Designing a nanobody against an RNA polymerase sigma subunit

The site on this target, an RNA polymerase sigma subunit from the Bacteroidota/Chlorobiota group, is a largely helical surface where aromatic rings and methionines lie among lysines. A binder has to cover the greasy parts without stranding charged groups away from water or a polar partner. Every structure and outcome here is computed, with the effect of each change judged from a predicted complex and never measured.

Target sequence: MNIMKNTELSKDRLFLDEIYIHHKYFLNVARKMTMNEFDAENLLQDTFIRAYRFLDSFEPGSNAKAWTYRIMKNLFINFNRKKQAHPCYSLDTITHEPHTEEGESRLKYFEIVRIIESIKDDYRQVIVLFHLQEFSLIEISKKLNWPLGTVKSRLHRARKEFRKVFEETT

Starting nanobody sequence: EVQLQASGGGLVQAGGSLRLSCAASRSISGPIAEGWYRQAPGKQRELVASILSFGYTNYPDSVKGRFAISRDNAENTVYLQMNSLKPEDTAVYYCNTLLLSGRDFWGQGTQVTVSS

Predicted starting complex, target first:
């Protein structure tokens, strides 16, 4: 395994752990900004694609939500400025070709999203709570109202499923 | 614990106006978005007005030009002015405040009924 593949795996893990975990939160923010479900989904996708592209500039241990929100806010402001100048302008028109840096980040983003969406909801919830938000197994048991043994078994299965799908796509 | 109290609903004839109020029990630090939602019987809840931390307001096409959201920071209150009301605006209206931390707060619903 070369250094480029190891760097990409670490970047993909960091993106999942720090940025994508906030997907539902930022979709809610995008809905409030755009008042249009189609535009909200596009704004969210563009935000996360840009976050992935510039993830090297994110300082680990800093406020990931604030960093990501700044990206979304700037994209939204630019969208409104361009929409005023070109009334038929939409967020779709900022989609880029796959062979550019933004295009490559777009492809990696969708690959990661497909992996996450392929995991059963219960398993995804447990991975997020345990690995990303650092809840203890007891706290997860209380939060989800699941027996502790169920939390443990679903976390074990979720890790296996995530690793299997991730290795198949890399 | 912050509590939101929505009020100002009632019965009004088509073409009429109402002003909804959403008062917070104490000052809220760090909101990024505040909004009004409505839910008619048998329908999904929909966002009808938003005001962002940087002053932007937005509305769906169904109410644009008729509804106006505003904020009074001194009173910890967000308002929804609803004009030219139609029977299809009949719903329970809820206010919401979203923080950067991910916490959000919801008010109790206030019923708006628009008669023809």
């Amino acid at each position: 395994m070369n250094i480029m593949k190891n760097t990409e795996l670490s970047k993909d893990r960091l993106f999942l752990d720090e940025i994508y975990i906030h997907h539902k939160y930022f979709l809610n923010v995008a809905r409030k900004m755009t008042m249009n479900e189609f535009d909200a989904e596009n704004l969210l996708q563009d935000t996360f694609i840009r976050a992935y592209r510039f993830l090297d500039s994110f300082e680990p241990g800093s406020n990931a939500k604030a960093w990501t929100y700044r990206i979304m806010k700037n994209l939204f402001i630019n969208f409104n400025r361009k929409k005023q100048a070109h009334p038929c302008y939409s967020l779709d028109t900022i989609t880029h070709e796959p062979h550019t840096e933004e295009g490559e980040s777009r492809l990696k983003y969708f690959e990661i999203v497909r992996i996450i969406e392929s995991i059963k909801d219960d398993y995804r919830q447990v991975i997020v709570l345990f690995h990303l938000q650092e809840f203890s197994l007891i706290e997860i048991s209380k939060k989800l109202n699941w027996p502790l043994g169920t939390v443990k078994s679903r976390l074990h299965r979720a890790r296996k499923e995530f690793r299997k799908v991730f290795e198949e796509t890399t | 614990e912050v509590q939101l109290q929505a009020s100002g609903g009632g019965l009004v004839q088509a073409g009429g106006s109402l002003r909804l109020s959403c008062a917070a029990s104490r000052s809220i630090s760090g909101p990024i978005a505040e909004g009004w939602y409505r839910q008619a019987p048998g329908k999904q809840r929909e966002l009808v007005a938003s005001i962002l931390s940087f002053g932007y307001t937005n509305y769906p096409d169904s109410v644009k030009g008729r509804f106006a959201i505003s904020r009074d920071n001194a009173e910890n209150t967000v308002y929804l002015q609803m004009n030219s009301l139609k029977p299809e605006d009949t719903a329970v209206y809820y206010c919401n405040t979203l923080l950067l931390s991910g916490r959000d707060f919801w008010g109790q619903g206030t019923q708006v009924t628009v008669s023809s």

Numbering is sequential along each chain, without an antibody scheme. Each variant makes one change to the parent sequence, the best design up to that point.

The first variant changes alanine 33 to tyrosine in CDR1, where the methyl group rests against target Lys32. Predicted affinity is lower. The variant cannot be placed reliably on the target, perhaps because the ring crowds the nanobody residues gathered around that lysine.

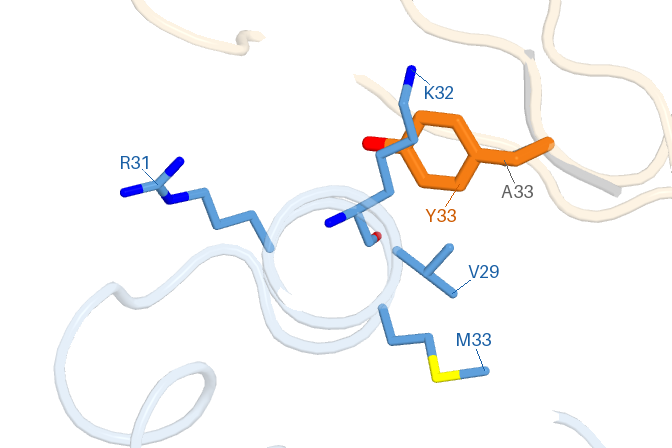
Alanine 33 (gray) to tyrosine (orange), overlaid on the parent's pose, with target Val29, Arg31, Lys32 and Met33 in blue. Dashes in these pictures mark polar contacts in a single prediction; only those that persist from model to model count as bonds in the text.

In CDR3, Leu100 lies against target Lys65, Ala66 and Tyr69, and its backbone hydrogen bonds to target Tyr25. Changing leucine 100 to asparagine sends computed binding down. The new contacts are uncertain, but an amide is probably a poor substitute for hydrocarbon on this patch.

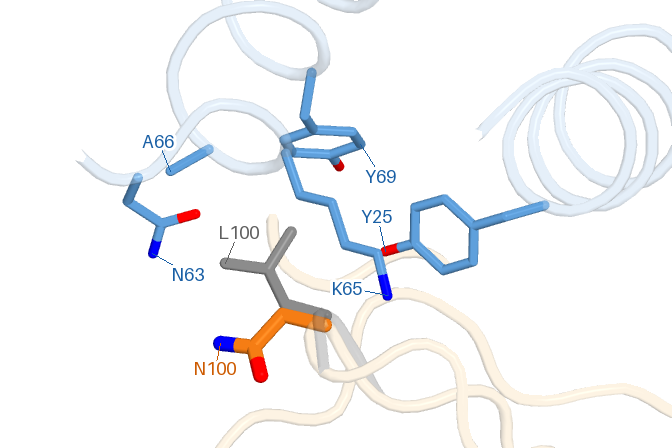
Leucine 100 to asparagine, with target Tyr25, Lys65, Ala66 and Tyr69.

Next comes leucine 52 to phenylalanine, at a CDR2 position touching target Met33 and Phe76. This variant comes out ahead in the prediction and becomes the parent sequence. The ring gives up Phe76, keeps Met33 and reaches target Val29 and Lys32, so its broader face likely covers this stretch of helix more fully.

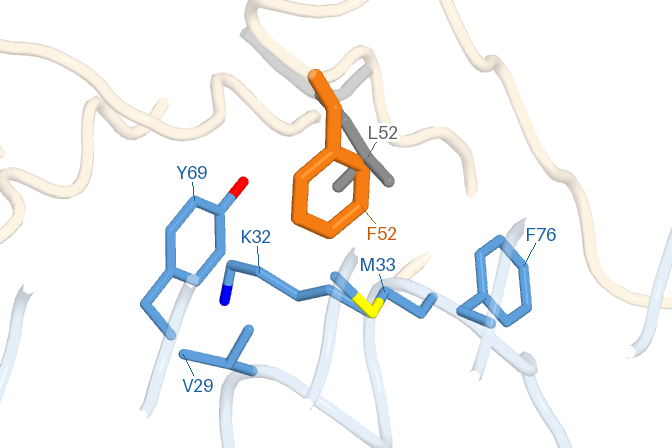
Leucine 52 to phenylalanine, with target Val29, Lys32, Met33 and Phe76.

Changing leucine 100 to threonine shortens the side chain that meets target Lys65, Ala66 and Tyr69. The result is expected to be a weaker binder. Threonine only grazes target Tyr25 and Lys65, and nanobody Ile32, Phe54 and Leu98 lose touch with target Val29, Met33 and Lys32, respectively. Leu100 may therefore help seat the whole interface.

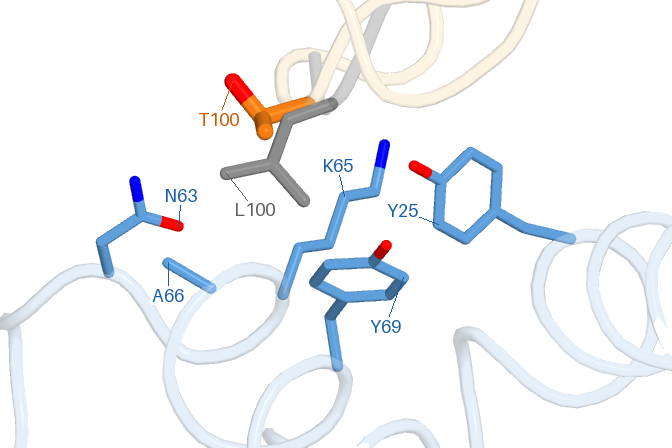
Leucine 100 to threonine, with target Tyr25, Lys65, Ala66 and Tyr69.

Leu98, also in CDR3, sits against target Tyr25 and Lys32. With leucine 98 changed to phenylalanine, predicted affinity is much lower. No dependable binding arrangement emerges, and a rigid ring may simply not fit the space.

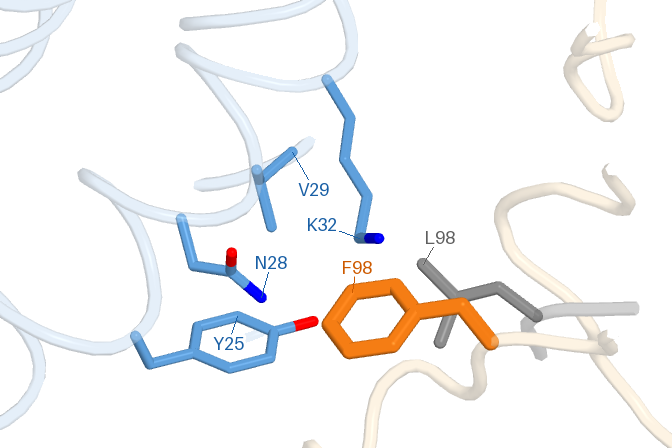
Leucine 98 to phenylalanine, with target Tyr25, Asn28, Val29 and Lys32.

Arginine 103 to glutamine alters a CDR3 residue with no lasting target contact. Computed binding goes up, and the change joins Phe52 in the parent sequence. Glutamine makes no consistent contact either, so contacts do not explain the gain. Shedding a positive charge may help against a site rich in lysine.

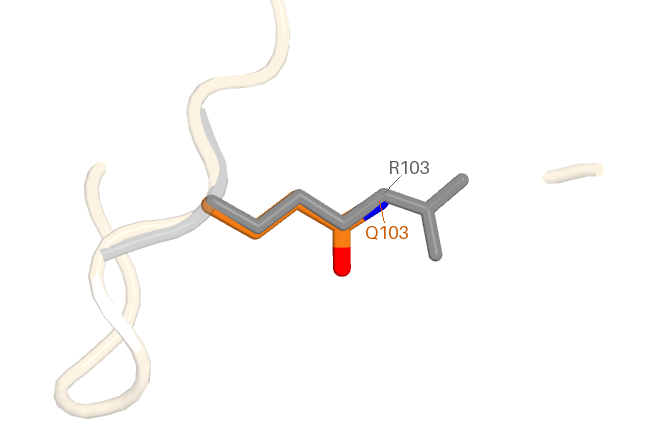
Arginine 103 to glutamine, with no target residue near enough to draw.

In CDR1, isoleucine 32 to valine trims a side chain that leans on target Val29 and Tyr69. It comes out behind in the prediction. Valine keeps only Tyr69, and the backbone of nanobody Leu100 loses its hydrogen bond to target Tyr25. The extra carbon seems to reach Val29 and may also steady CDR3.

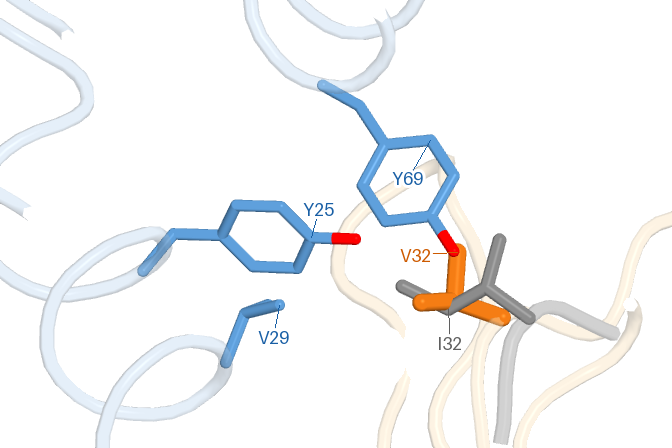
Isoleucine 32 to valine, with target Tyr25, Val29 and Tyr69.

Ser53 in CDR2 just brushes target Tyr69. Changing serine 53 to valine gives what is expected to be a far weaker binder. Its position on the target is unresolved, and so light a contact explains little. A branched side chain might distort the loop.

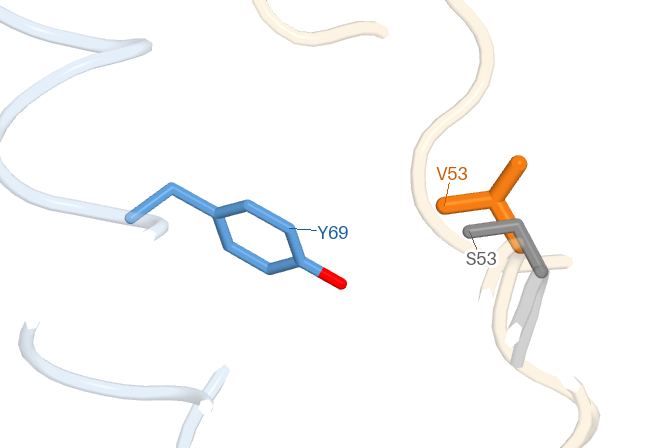
Serine 53 to valine, with target Tyr69.

Gly102 in CDR3 lightly touches target Tyr25 and Lys65. When glycine 102 is changed to arginine, computed binding drops sharply. The prediction settles on no clear complex. Added bulk, positive charge near Lys65 and lost backbone freedom are all plausible causes.

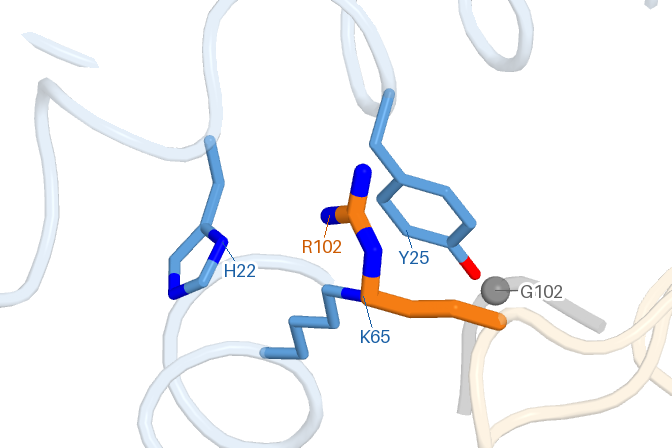
Glycine 102 to arginine, overlaid on the parent's pose, with target His22, Tyr25 and Lys65.

Tyrosine 56 to phenylalanine removes the hydroxyl from a CDR2 ring lying against target Phe76 and Asn80. Predicted affinity is essentially unchanged, and the parent sequence keeps tyrosine. Phenylalanine meets the same residues, suggesting that the hydroxyl adds little.

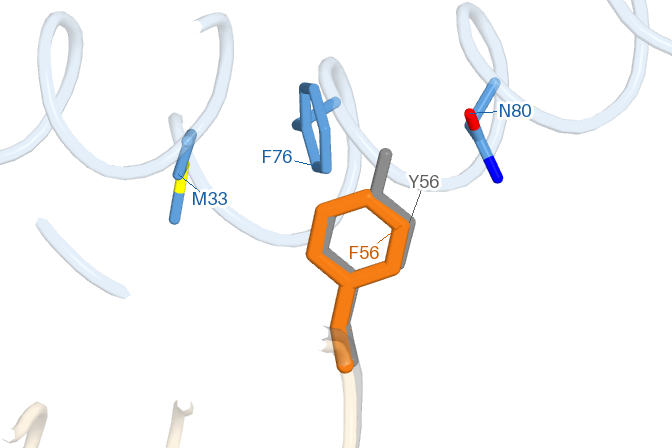
Tyrosine 56 to phenylalanine, with target Met33, Phe76 and Asn80.

Leucine 100 to arginine puts a long, charged side chain where leucine contacts target Lys65, Ala66 and Tyr69. This variant falls far behind in the prediction. It has no trustworthy placement, but a positive charge beside Lys65 probably adds repulsion to the loss of nonpolar packing.

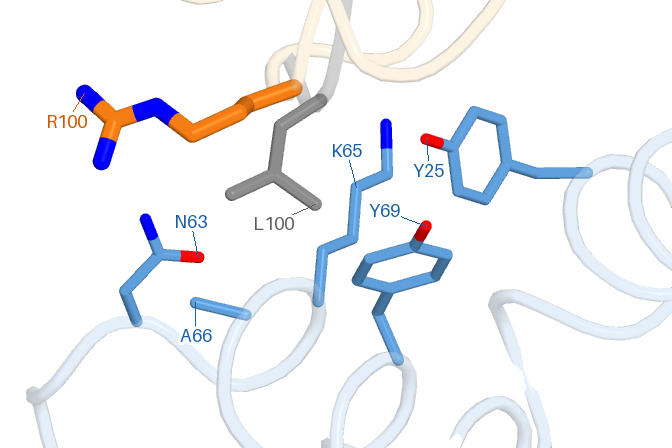
Leucine 100 to arginine, overlaid on the parent's pose, with target Tyr25, Lys65, Ala66 and Tyr69.

Leucine 98 to serine replaces the hydrocarbon against target Tyr25 and Lys32 with a small polar group. Computed binding goes down steeply. Ser98 and nanobody Asn96 both gain hydrogen bonds to Lys32, while framework Tyr37 loses its own. The new bonds apparently cannot repay the lost packing. Together with the phenylalanine result, this suggests a space suited to leucine's size and shape.

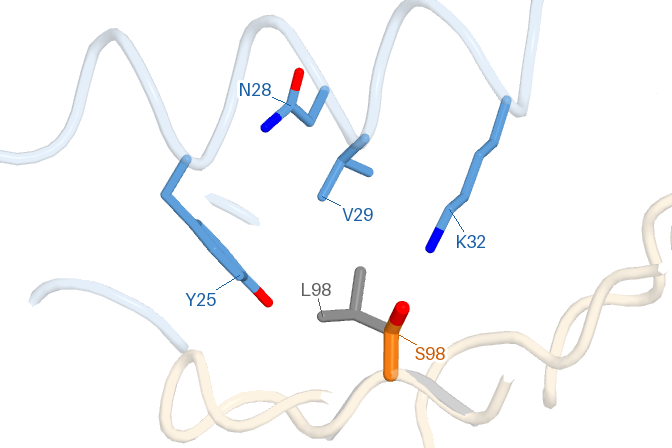
Leucine 98 to serine, with target Tyr25, Asn28, Val29 and Lys32.

Tyrosine 56 to leucine exchanges the ring against target Phe76 and Asn80 for an aliphatic group. Predicted affinity is lower. Leucine touches only Phe76, and nanobody Phe54 comes away from target Met33, although Asn96 gains a hydrogen bond to target Lys32. Since phenylalanine is tolerated here, a flat aromatic face is probably what counts.

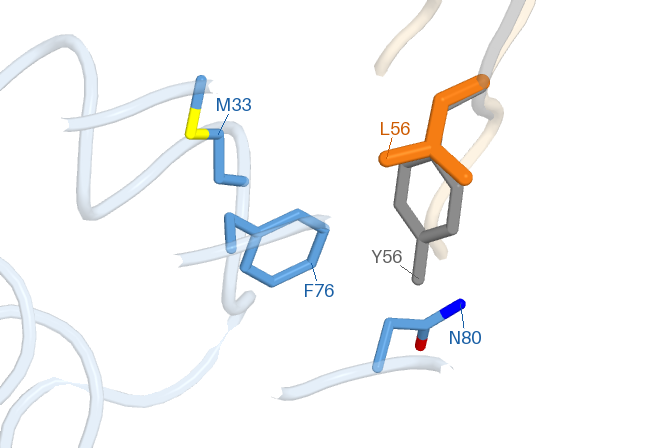
Tyrosine 56 to leucine, with target Met33, Phe76 and Asn80.

Phe52 in the parent sequence rests on target Lys32 and Met33. Changing phenylalanine 52 to asparagine is expected to make a much weaker binder. The bound arrangement is uncertain, but the order of phenylalanine, then leucine, then asparagine suggests that this position rewards nonpolar surface.

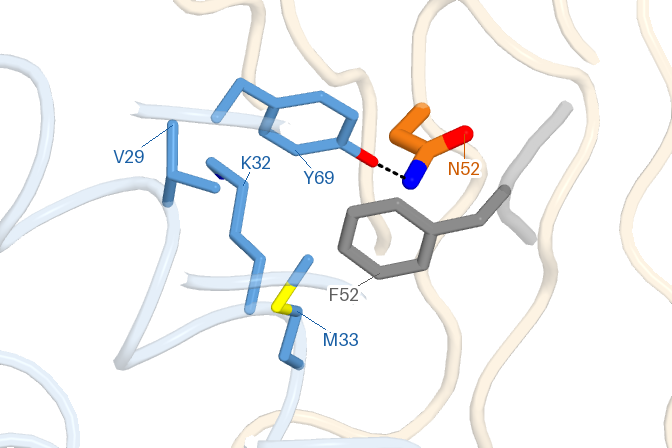
Phenylalanine 52 to asparagine, with target Val29, Lys32, Met33 and Tyr69.

Leucine 100 to proline affects both the side chain against target Lys65, Ala66 and Tyr69 and the backbone bonded to target Tyr25. Predicted affinity is far lower. No convincing complex is obtained. Proline lacks leucine's reach and a backbone NH, and it may bend the loop out of shape.

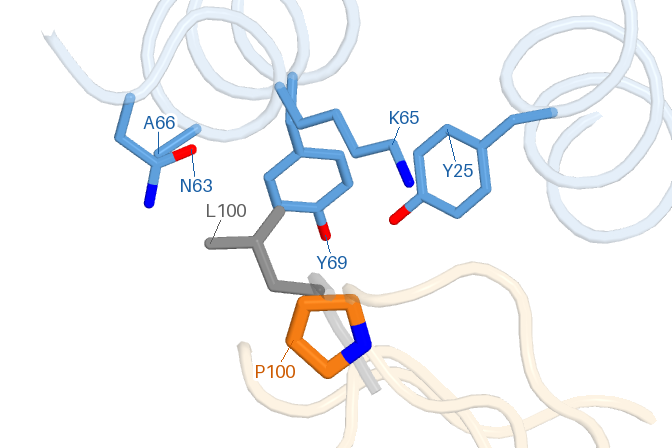
Leucine 100 to proline, with target Tyr25, Lys65, Ala66 and Tyr69.

Phenylalanine 54 to tryptophan enlarges a CDR2 ring that touches target Met33, Lys73 and Ile77. The variant comes out ahead in the prediction and is kept. Tryptophan holds on to Lys73 and Ile77 and trades Met33 for Phe76, while nanobody Asn96 gains a hydrogen bond to target Lys32. That bond also appears in variants that fall behind, so broader coverage by the indole is the likelier cause.

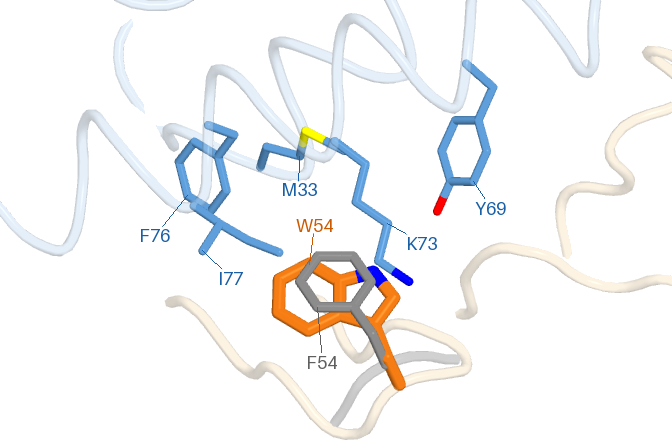
Phenylalanine 54 to tryptophan, with target Met33, Lys73, Phe76 and Ile77.

The best design overall carries leucine 52 to phenylalanine, phenylalanine 54 to tryptophan and arginine 103 to glutamine. Its predicted affinity is much higher than that of the starting nanobody, though the modelled interface is only moderately certain.

Final nanobody sequence: EVQLQASGGGLVQAGGSLRLSCAASRSISGPIAEGWYRQAPGKQRELVASIFSWGYTNYPDSVKGRFAISRDNAENTVYLQMNSLKPEDTAVYYCNTLLLSGQDFWGQGTQVTVSS

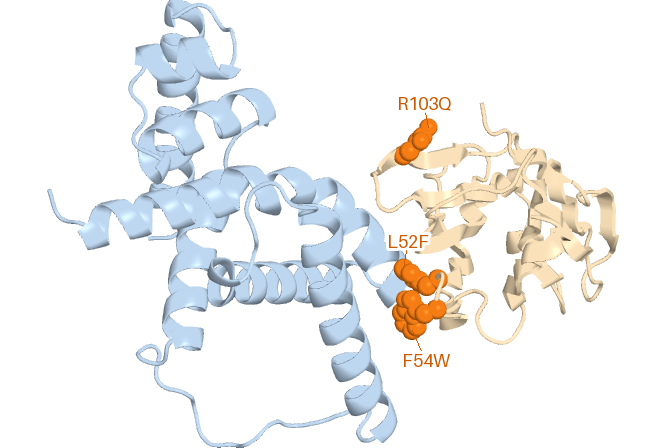
The final complex, with the target in pale blue, the nanobody in pale orange and the changed side chains as orange spheres.

For this target, the predictions favor aromatic rings in CDR2: Phe52 on target Lys32 and Met33, Trp54 on target Lys73, Phe76 and Ile77, and tyrosine or phenylalanine at 56 on Phe76. In the other loops they favor branched aliphatic groups: Ile32 on target Val29 and Tyr69, Leu98 on target Tyr25 and Lys32, and Leu100 on target Lys65, Ala66 and Tyr69. Around this packing, nanobody Tyr37, Ser50 and Asn96 hydrogen bond to target Lys32, Asn58 bonds to the backbone of target Met33, the CDR3 backbone bonds to target Tyr25 and Lys65, and framework Leu47 and Pro60 cover target Met35. None of those supporting side chains is varied here.

The predictions also favor keeping the small nanobody residues Ala33, Ser53 and Gly102, though each is tested against only one larger replacement. They count against polar groups at 52, 98 and 100, a ring at 98, proline at 100, and arginine at 100, 102 or 103.